# A nanobody against a Bacteroidota Nudix hydrolase domain

The surface this nanobody covers belongs to a Nudix hydrolase domain-containing protein from Bacteroidota. It combines strands, loops and short stretches of helix, with hydrophobic side chains, exposed backbone and a few charges.

Target sequence: MPLFNIRVYGILLDSQQRLLVSDEFIRGAYITKLPGGGLEFGEGTRDCLKREFKEETGLDVTIGEHFYTTDFFQISAFNQKDQIISIYYRVHAEEPIPLETKTKAFDLSPEQTSNPNGESEVFRWVHWNELNADAVTLPIDKVVIELLKKR

Starting nanobody: QVQLQESGGGLVQAGGSLRLSCAASGRTFSLYSMGWFRQAPGKEREFVAAIQSGPGITKYVDSVKGRFTISRDNSKNTVYLEMNSLKPEDTAVYYCGAGQNPLLNQGDPKNYDYWGQGTQVTVSS

Structure prediction before any mutation:
């Protein structure tokens, strides 16, 4: 039975104009996306994003202005069944940001990719001058990056 | 919809090099994962290499690792296969494919939605 699935993601640009991305290994696939995750029953979208950032990065962030909500039909790339609505907010963190990051895409250890049913992630900064739609994997994130570069 | 056209095939002696190109028509080329497959007479279509639509993840069949390099230029809607140190075993028709879902196994031809017509590569001993 197809379901609606609400996803909430954060646009965290630091003072050096670097965008935080997550390089993920999810059940055998490699994807780069913005930090965030699924809305749970009983929370608002801003609370969801704050929770997801804390869980994934350990950061206590401030959720800023709404940036984008998808207005077109999209199917989950993960299960090819559920309809996805994606919501993006600007996010702020106190600097210096105490998050370990990598410099190369998908700089995951063998242990992080050894379980084909597992999930793992590392974080990376993408400098504004290098930021374009090719910096992310999924179509909706590419749209968001293009919008970000225009505004 | 995407239309794919391979080029750059031909006859080359063993140890030689060729560069295949796959030109795509379509405004959404950057959304697709791209793959190269090959088929020798009497054999099934074999995965060669793939490149994702996002940051530079590439995959290769073991028999071509270190010899072949896949790359893409989204500004030209083109994917390339640089083939070096060619062997007679590399002789085949090479096909370019485009897949819409980057989470699917890129080595499986069933996961590609669009295909080119192929270009012949013949490696003489």
């Amino acid at each position: 039975m197809p379901l609606f699935n609400i996803r909430v993601y954060g646009i965290l640009l630091d003072s050096q104009q670097r965008l935080l991305v997550s390089d993920e290994f999810i059940r055998g696939a490699y994807i780069t996306k913005l930090p965030g995750g699924g809305l749970e029953f009983g929370e608002g979208t801003r609370d969801c994003l704050k929770r997801e950032f804390k869980e994934e990065t350990g950061l206590d962030v401030t959720i800023g202005e709404h940036f984008y909500t998808t207005d077109f039909f999209q199917i989950s790339a993960f299960n090819q069944k559920d309809q996805i609505i994606s919501i993006y907010y600007r996010v702020h963190a106190e600097e210096p940001i105490p998050l370990e990051t990598k410099t190369k895409a998908f700089d995951l250890s063998p242990e992080q990719t050894s379980n084909p049913n597992g999930e793992s992630e590392v974080f990376r900064w993408v400098h504004w001058n290098e930021l374009n739609a090719d910096a992310v994997t999924l179509p909706i994130d590419k749209v968001v990056i293009e919008l970000l570069k225009k505004r | 919809q995407v239309q794919l056209q391979e080029s750059g095939g031909g006859l080359v002696q063993a140890g030689g090099s060729l560069r295949l190109s796959c030109a795509a028509s379509g405004r959404t080329f950057s959304l697709y994962s791209m793959g190269w497959f090959r088929q020798a007479p009497g054999k099934e279509r074999e995965f060669v290499a793939a490149i994702q639509s996002g940051p530079g993840i590439t995959k290769y069949v073991d028999s071509v690792k270190g010899r072949f390099t896949i790359s893409r230029d989204n500004s030209k809607n083109t994917v390339y296969l640089e083939m070096n140190s060619l062997k007679p075993e590399d002789t085949a028709v090479y096909y370019c494919g485009a897949g819409q879902n980057p989470l699917l196994n890129q080595g499986d031809p069933k996961n590609y939605d669009y295909w080119g017509q192929g270009t012949q590569v013949t490696v003489s001993s």

Residues are numbered sequentially along each chain, without an antibody numbering scheme. Every structure and outcome here reflects a computational prediction, not a laboratory measurement.

At the outset, the binder's CDR2 lies across the target's Tyr30, Thr32, Phe106 and Ala135 to Thr137. CDR3 meets the target's Ala29, Ile31, Ala77, Phe78, Thr137 and Leu138, while CDR1 reaches Pro139 and Lys142. Each round makes substitutions in the working design, the best binder so far, and is judged against it.

## Round 1: Ser53 to Arg

Taken on its own, Ser53 to Arg is predicted to disfavor binding strongly. In CDR2, the serine hydrogen-bonds to the backbone of the target's Thr137, and its own backbone bonds to the target's Lys142. With arginine, no reliable pose emerges. The long side chain probably cannot fit where a small hydroxyl serves, so serine stays.

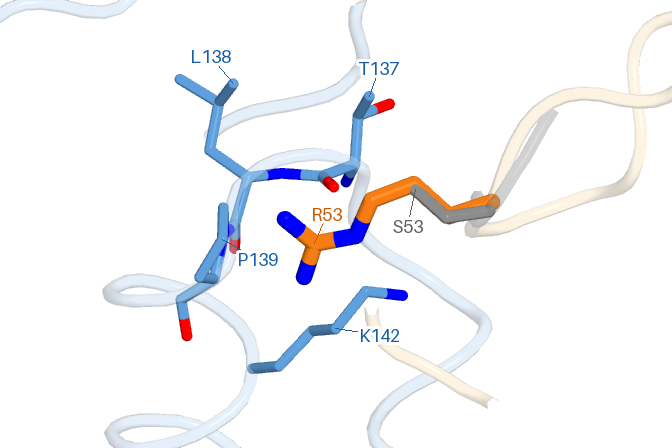
Ser53 to Arg laid onto the earlier pose near the target's Thr137 and Lys142, with the old side chain gray, the new one orange and target residues blue. The close-ups each come from a single predicted structure, whose polar contacts are dashed; some don't hold up in repeat predictions, and the text doesn't count them.

## Round 2: Phe29 to Leu

With Phe29 to Leu present, the binder's hold is expected to tighten. Neither side chain makes steady target contact from this CDR1 position. Nearby, however, the binder's Ser30 backbone gains a hydrogen bond to the target's Lys142, and Ser53 now bonds to that lysine through its side chain instead of its backbone. The binder's Leu31 stops packing against the target's Pro139 and Lys142. The smaller residue may let CDR1 settle differently. Leu29 joins the working design.

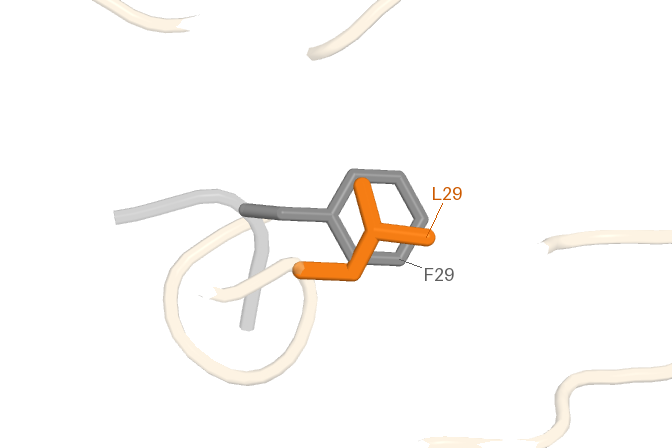
Phe29 to Leu, with no target residue close enough to draw.

## Round 3: Ser30 to Asp

Introduced into this binder, Ser30 to Asp severely impairs predicted binding. The serine's backbone bonds to the target's Lys142, whereas the variant cannot be placed with confidence. The target's Asp134 is close by, so repulsion between carboxylates is a plausible cause. Ser30 is retained.

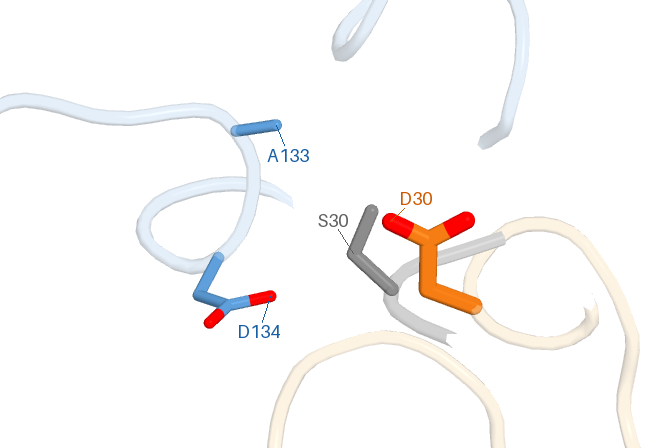
Ser30 to Asp beside the target's Ala133 and Asp134.

## Round 4: Leu103 to Tyr and Gly107 to Arg

Taken together, Leu103 to Tyr and Gly107 to Arg appear to favor binding in the model. Both lie in CDR3. Leucine packs against the target's Ala29, Ile31, Ala77 and Phe78; tyrosine gives up Ala29, keeps the rest and reaches Leu138. The binder's Pro102 also gains contact with the target's Ile31. Position 107 has no lasting contact before or after. An aromatic ring plausibly suits this hydrophobic patch, but the two contributions cannot be separated. Both substitutions are carried forward.

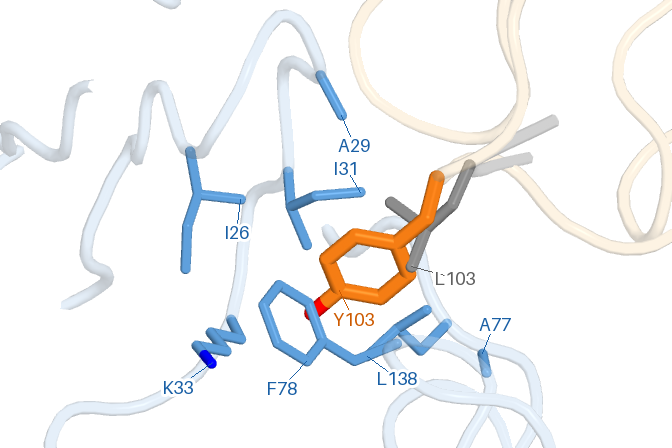
Leu103 to Tyr among target residues including Ile31, Ala77, Phe78 and Leu138.

## Round 5: Leu104 to Phe

Once Leu104 to Phe is present, the predicted hold loosens greatly. This CDR3 leucine only brushes the target's Gln80, yet phenylalanine leaves the complex without a dependable arrangement. So light a contact does not explain the loss, although a rigid ring might crowd the loop. Leu104 stays.

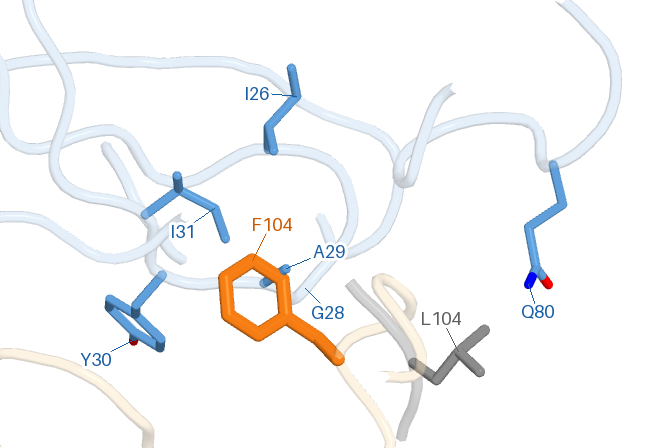
Leu104 to Phe laid onto the earlier pose, near the target's Ile26, Ala29 and Gln80.

## Round 6: Gly54 to Asn

In this binder, Gly54 to Asn sharply impairs modelled binding. The CDR2 glycine grazes the target's Asp134, Val136, Thr137 and Lys142, and no convincing complex forms with asparagine. Glycine probably permits a close approach, or a backbone turn, that a side chain would obstruct. It is kept.

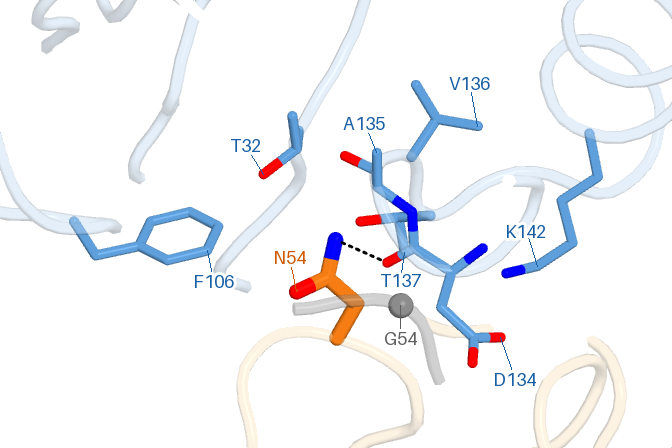
Gly54 to Asn near the target's Asp134, Val136, Thr137 and Lys142.

## Round 7: Ser53 to Leu

By itself, Ser53 to Leu is computed to weigh heavily against binding. Leucine cannot supply the serine's hydrogen bond to the target's Thr137 backbone, and the binder's placement becomes uncertain. Since a neutral replacement fares as poorly as arginine, bulk and loss of the hydroxyl seem likelier causes than charge. Serine remains.

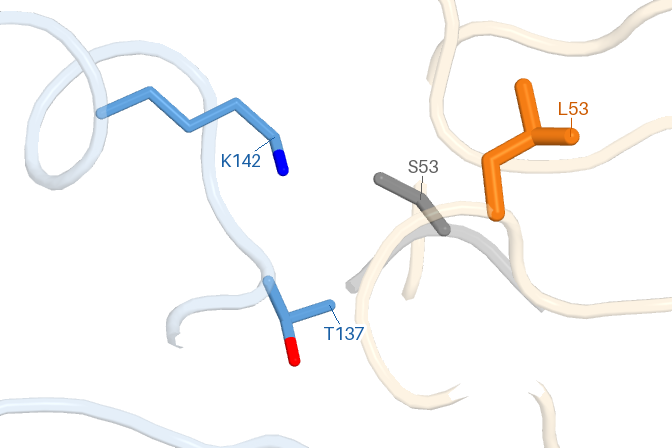
Ser53 to Leu laid onto the earlier pose, beside the target's Thr137 and Lys142.

## Round 8: Ser30 to Asn

Provided Ser30 to Asn is the only change, the binder's grip is expected to stay about the same. Asparagine preserves the backbone bond to the target's Lys142 and adds a hydrogen bond to Asp134, while the binder's Ser53 regains its backbone bond to Lys142. Exposed hydrogen bonds often gain little over those made with water, which may explain the draw. Asparagine resembles aspartate in size, supporting charge as the problem in round 3. The working design keeps serine.

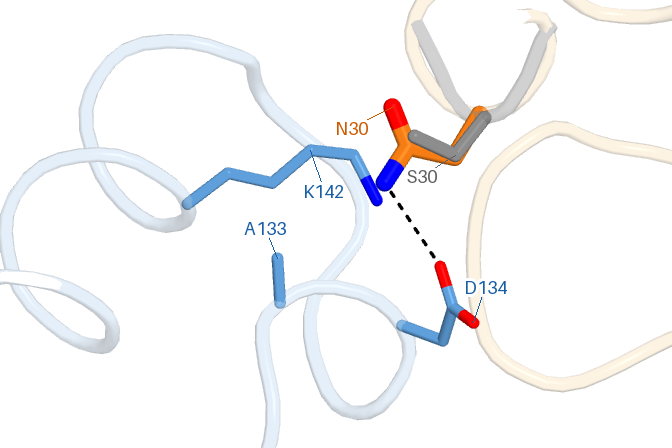
Ser30 to Asn near the target's Ala133, Asp134 and Lys142.

## Round 9: Ser53 to Gln

Introducing Ser53 to Gln greatly weakens predicted binding. The bond to the target's Thr137 backbone disappears, leaving glutamine in only glancing contact with Tyr30 and Thr137. Polarity alone is evidently insufficient: the site seems to need a donor on a short side chain. Ser53 is retained.

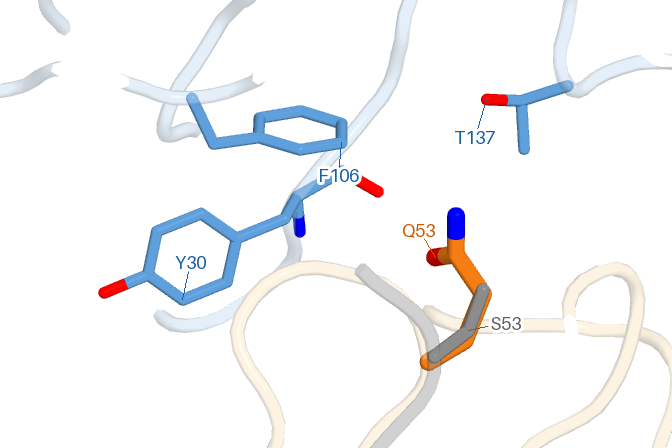
Ser53 to Gln near the target's Tyr30, Phe106 and Thr137, with the old binder laid onto the new pose.

## Round 10: Gly54 to Arg and Asn101 to Asp

As a pair, Gly54 to Arg and Asn101 to Asp are predicted to disfavor binding strongly, and yield no trustworthy pose. Arginine adds bulk where glycine skirts the target's Asp134 and Thr137. In CDR3, Asn101 packs against the target's Ala77 and bonds to its backbone, an interaction that may need the amide donor aspartate lacks. Either change could be responsible, and neither is kept.

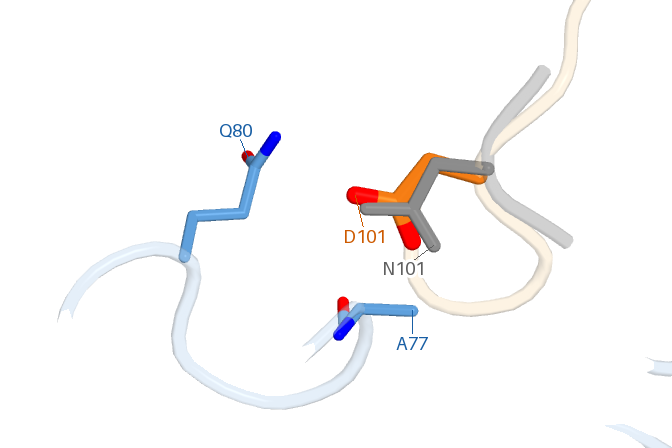
Asn101 to Asp laid onto the earlier pose, beside the target's Ala77 and Gln80.

## Round 11: Asn105 to Asp

With Asn105 to Asp in place, the modelled hold tightens. This CDR3 position makes no steady target contact in either form. Elsewhere, the binder's Ser30 loses its backbone bond to the target's Lys142, and its Gln52 stops packing against the target's Tyr30. These contacts do not explain the gain; an effect on loop shape or overall charge is possible. Asp105 enters the working design.

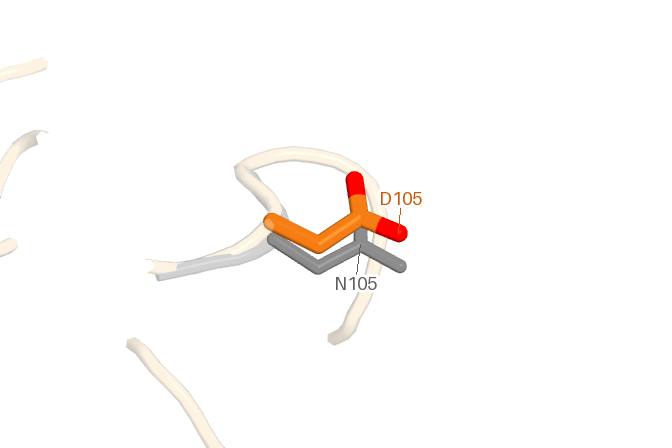
Asn105 to Asp, with no target residue near enough to show.

## Round 12: Pro55 to Asn

Placed in this binder, Pro55 to Asn severely impairs computed binding. The CDR2 proline nestles against the target's Thr32, Ala135 and Val136, while the variant has no well-defined position on the target. Asparagine probably sacrifices both compact nonpolar packing and the backbone restraint of the ring. Pro55 stays.

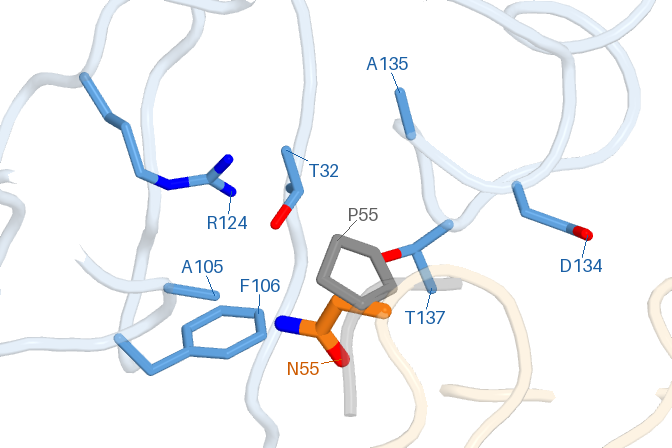
Pro55 to Asn laid onto the earlier pose, near the target's Thr32, Phe106 and Ala135.

## Round 13: Pro55 to Glu

Taken alone, Pro55 to Glu also appears highly unfavorable in the prediction. No credible pose replaces the one in which proline meets the target's Thr32, Ala135 and Val136. A neutral and a charged replacement now give the same result, suggesting that loss of the ring is the shared cost. Proline is kept.

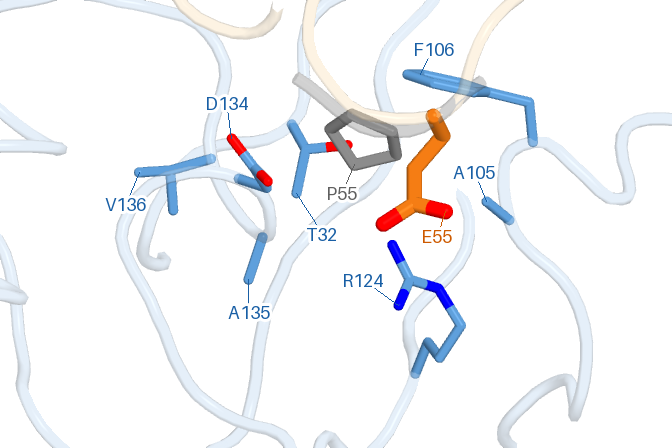
Pro55 to Glu near the target's Thr32, Arg124, Ala135 and Val136.

## Round 14: Gly54 to Leu

If Gly54 to Leu is present, the hold is expected to loosen drastically. The glycine's light contacts around the target's Val136 and Thr137 give way to an unresolved complex. Hydrophobic leucine does no better than polar asparagine, which points to space or backbone geometry as the constraint. Gly54 remains.

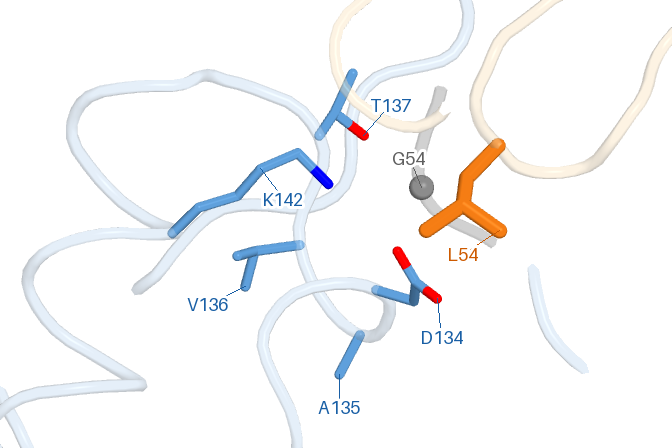
Gly54 to Leu beside the target's Asp134 to Thr137 and Lys142.

## Round 15: Tyr103 to Lys

When introduced, Tyr103 to Lys greatly impairs predicted binding. Tyrosine at this stage rests against the target's Ile26, Ile31, Ala77 and Phe78, and with lysine the docking is unreliable. This patch accommodates leucine and tyrosine, but probably offers nothing to offset burying a charge. Tyr103 is retained.

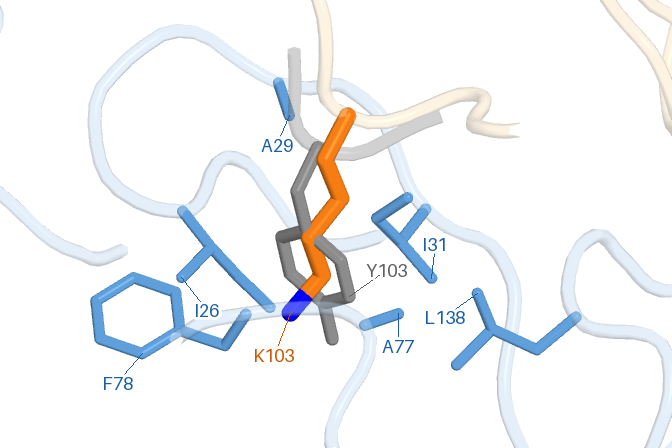
Tyr103 to Lys among target residues including Ile26, Ile31, Ala77 and Phe78.

## Round 16: Ser30 to Asn and Leu104 to Phe

In combination, Ser30 to Asn and Leu104 to Phe are computed to disfavor binding strongly. Beforehand, serine only skims the target's Asp134 and Lys142, as leucine does Gln80; afterward, no dependable pose is found. The earlier single substitutions make phenylalanine the likelier cause, although the working design has changed since then. Neither is carried forward.

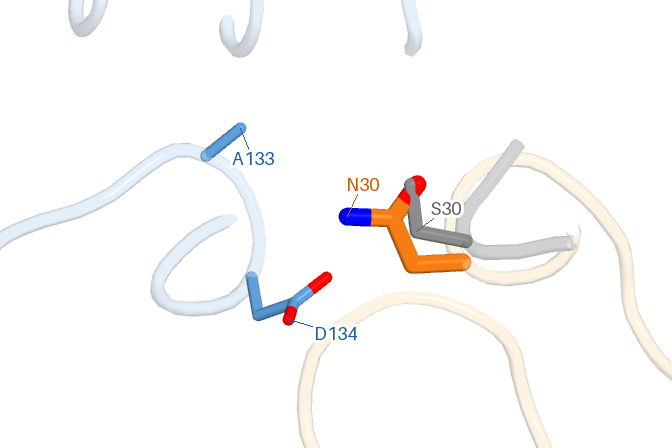
Ser30 to Asn laid onto the earlier pose, near the target's Ala133 and Asp134.

## Round 17: Gly56 to Pro

Provided Gly56 to Pro is present, the binder's hold is predicted to tighten. The CDR2 glycine has no steady contact, and proline only brushes the target's Phe106. However, the binder's Ser30 recovers its backbone bond to the target's Lys142, and Gln52 again packs against the target's Tyr30. Proline may stiffen the loop in a shape that suits this surface. It joins the working design.

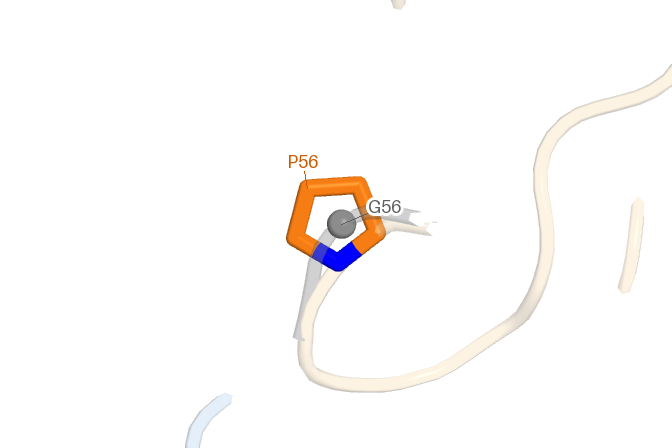
Gly56 to Pro, with no target residue drawn.

## The resulting design

The best design overall carries Phe29 to Leu, Gly56 to Pro, Leu103 to Tyr, Asn105 to Asp and Gly107 to Arg. Its modelled interface is confident, and its predicted binding is far better than that of the starting nanobody.

Final sequence: QVQLQESGGGLVQAGGSLRLSCAASGRTLSLYSMGWFRQAPGKEREFVAAIQSGPPITKYVDSVKGRFTISRDNSKNTVYLEMNSLKPEDTAVYYCGAGQNPYLDQRDPKNYDYWGQGTQVTVSS

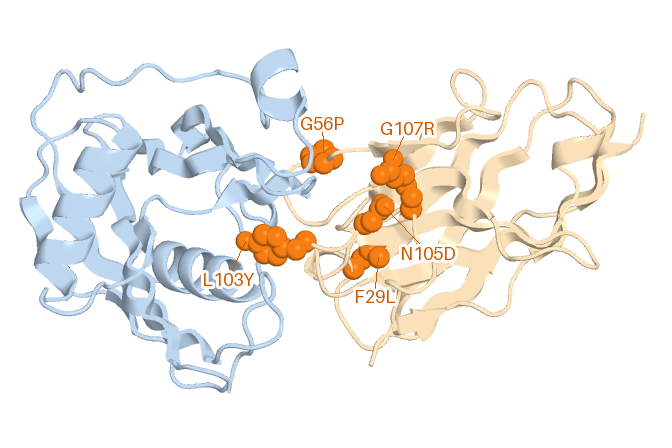
The final complex, with the target pale blue, the binder pale orange and the side chains that differ from the start as orange spheres.

## What this target wants from a binder

The predictions favor a compact, precisely shaped CDR2. The binder's position 53 is best served by serine, bonding to the target's Thr137 backbone and Lys142. Position 54 favors glycine, and position 55 a proline against the target's Thr32, Phe106, Ala135 and Val136. Larger residues at 53 or 54 and polar replacements at 55 are best avoided.

In CDR3, the predictions favor a large, uncharged side chain at 103, where tyrosine covers the target's Ile26, Ile31, Ala77, Phe78 and Leu138. They argue against lysine there and phenylalanine at 104. In CDR1, position 30 tolerates serine or asparagine near the target's Asp134, but not aspartate.

Other modelled contacts come from residues never varied alone, so their requirements are less certain. The binder's Gln52 and Asn101 bond to the backbones of the target's Tyr30 and Ala77, respectively, and framework Asn74 bonds to Asp134. The binder's Ile57 packs against the target's Tyr30 and Phe106, and Pro102 against Ile31, Thr137 and Leu138.

Leu29, Pro56 and Asp105 each improve predicted binding while making little or no target contact. The predictions therefore favor preserving the close-fitting core and refining the loop positions around it.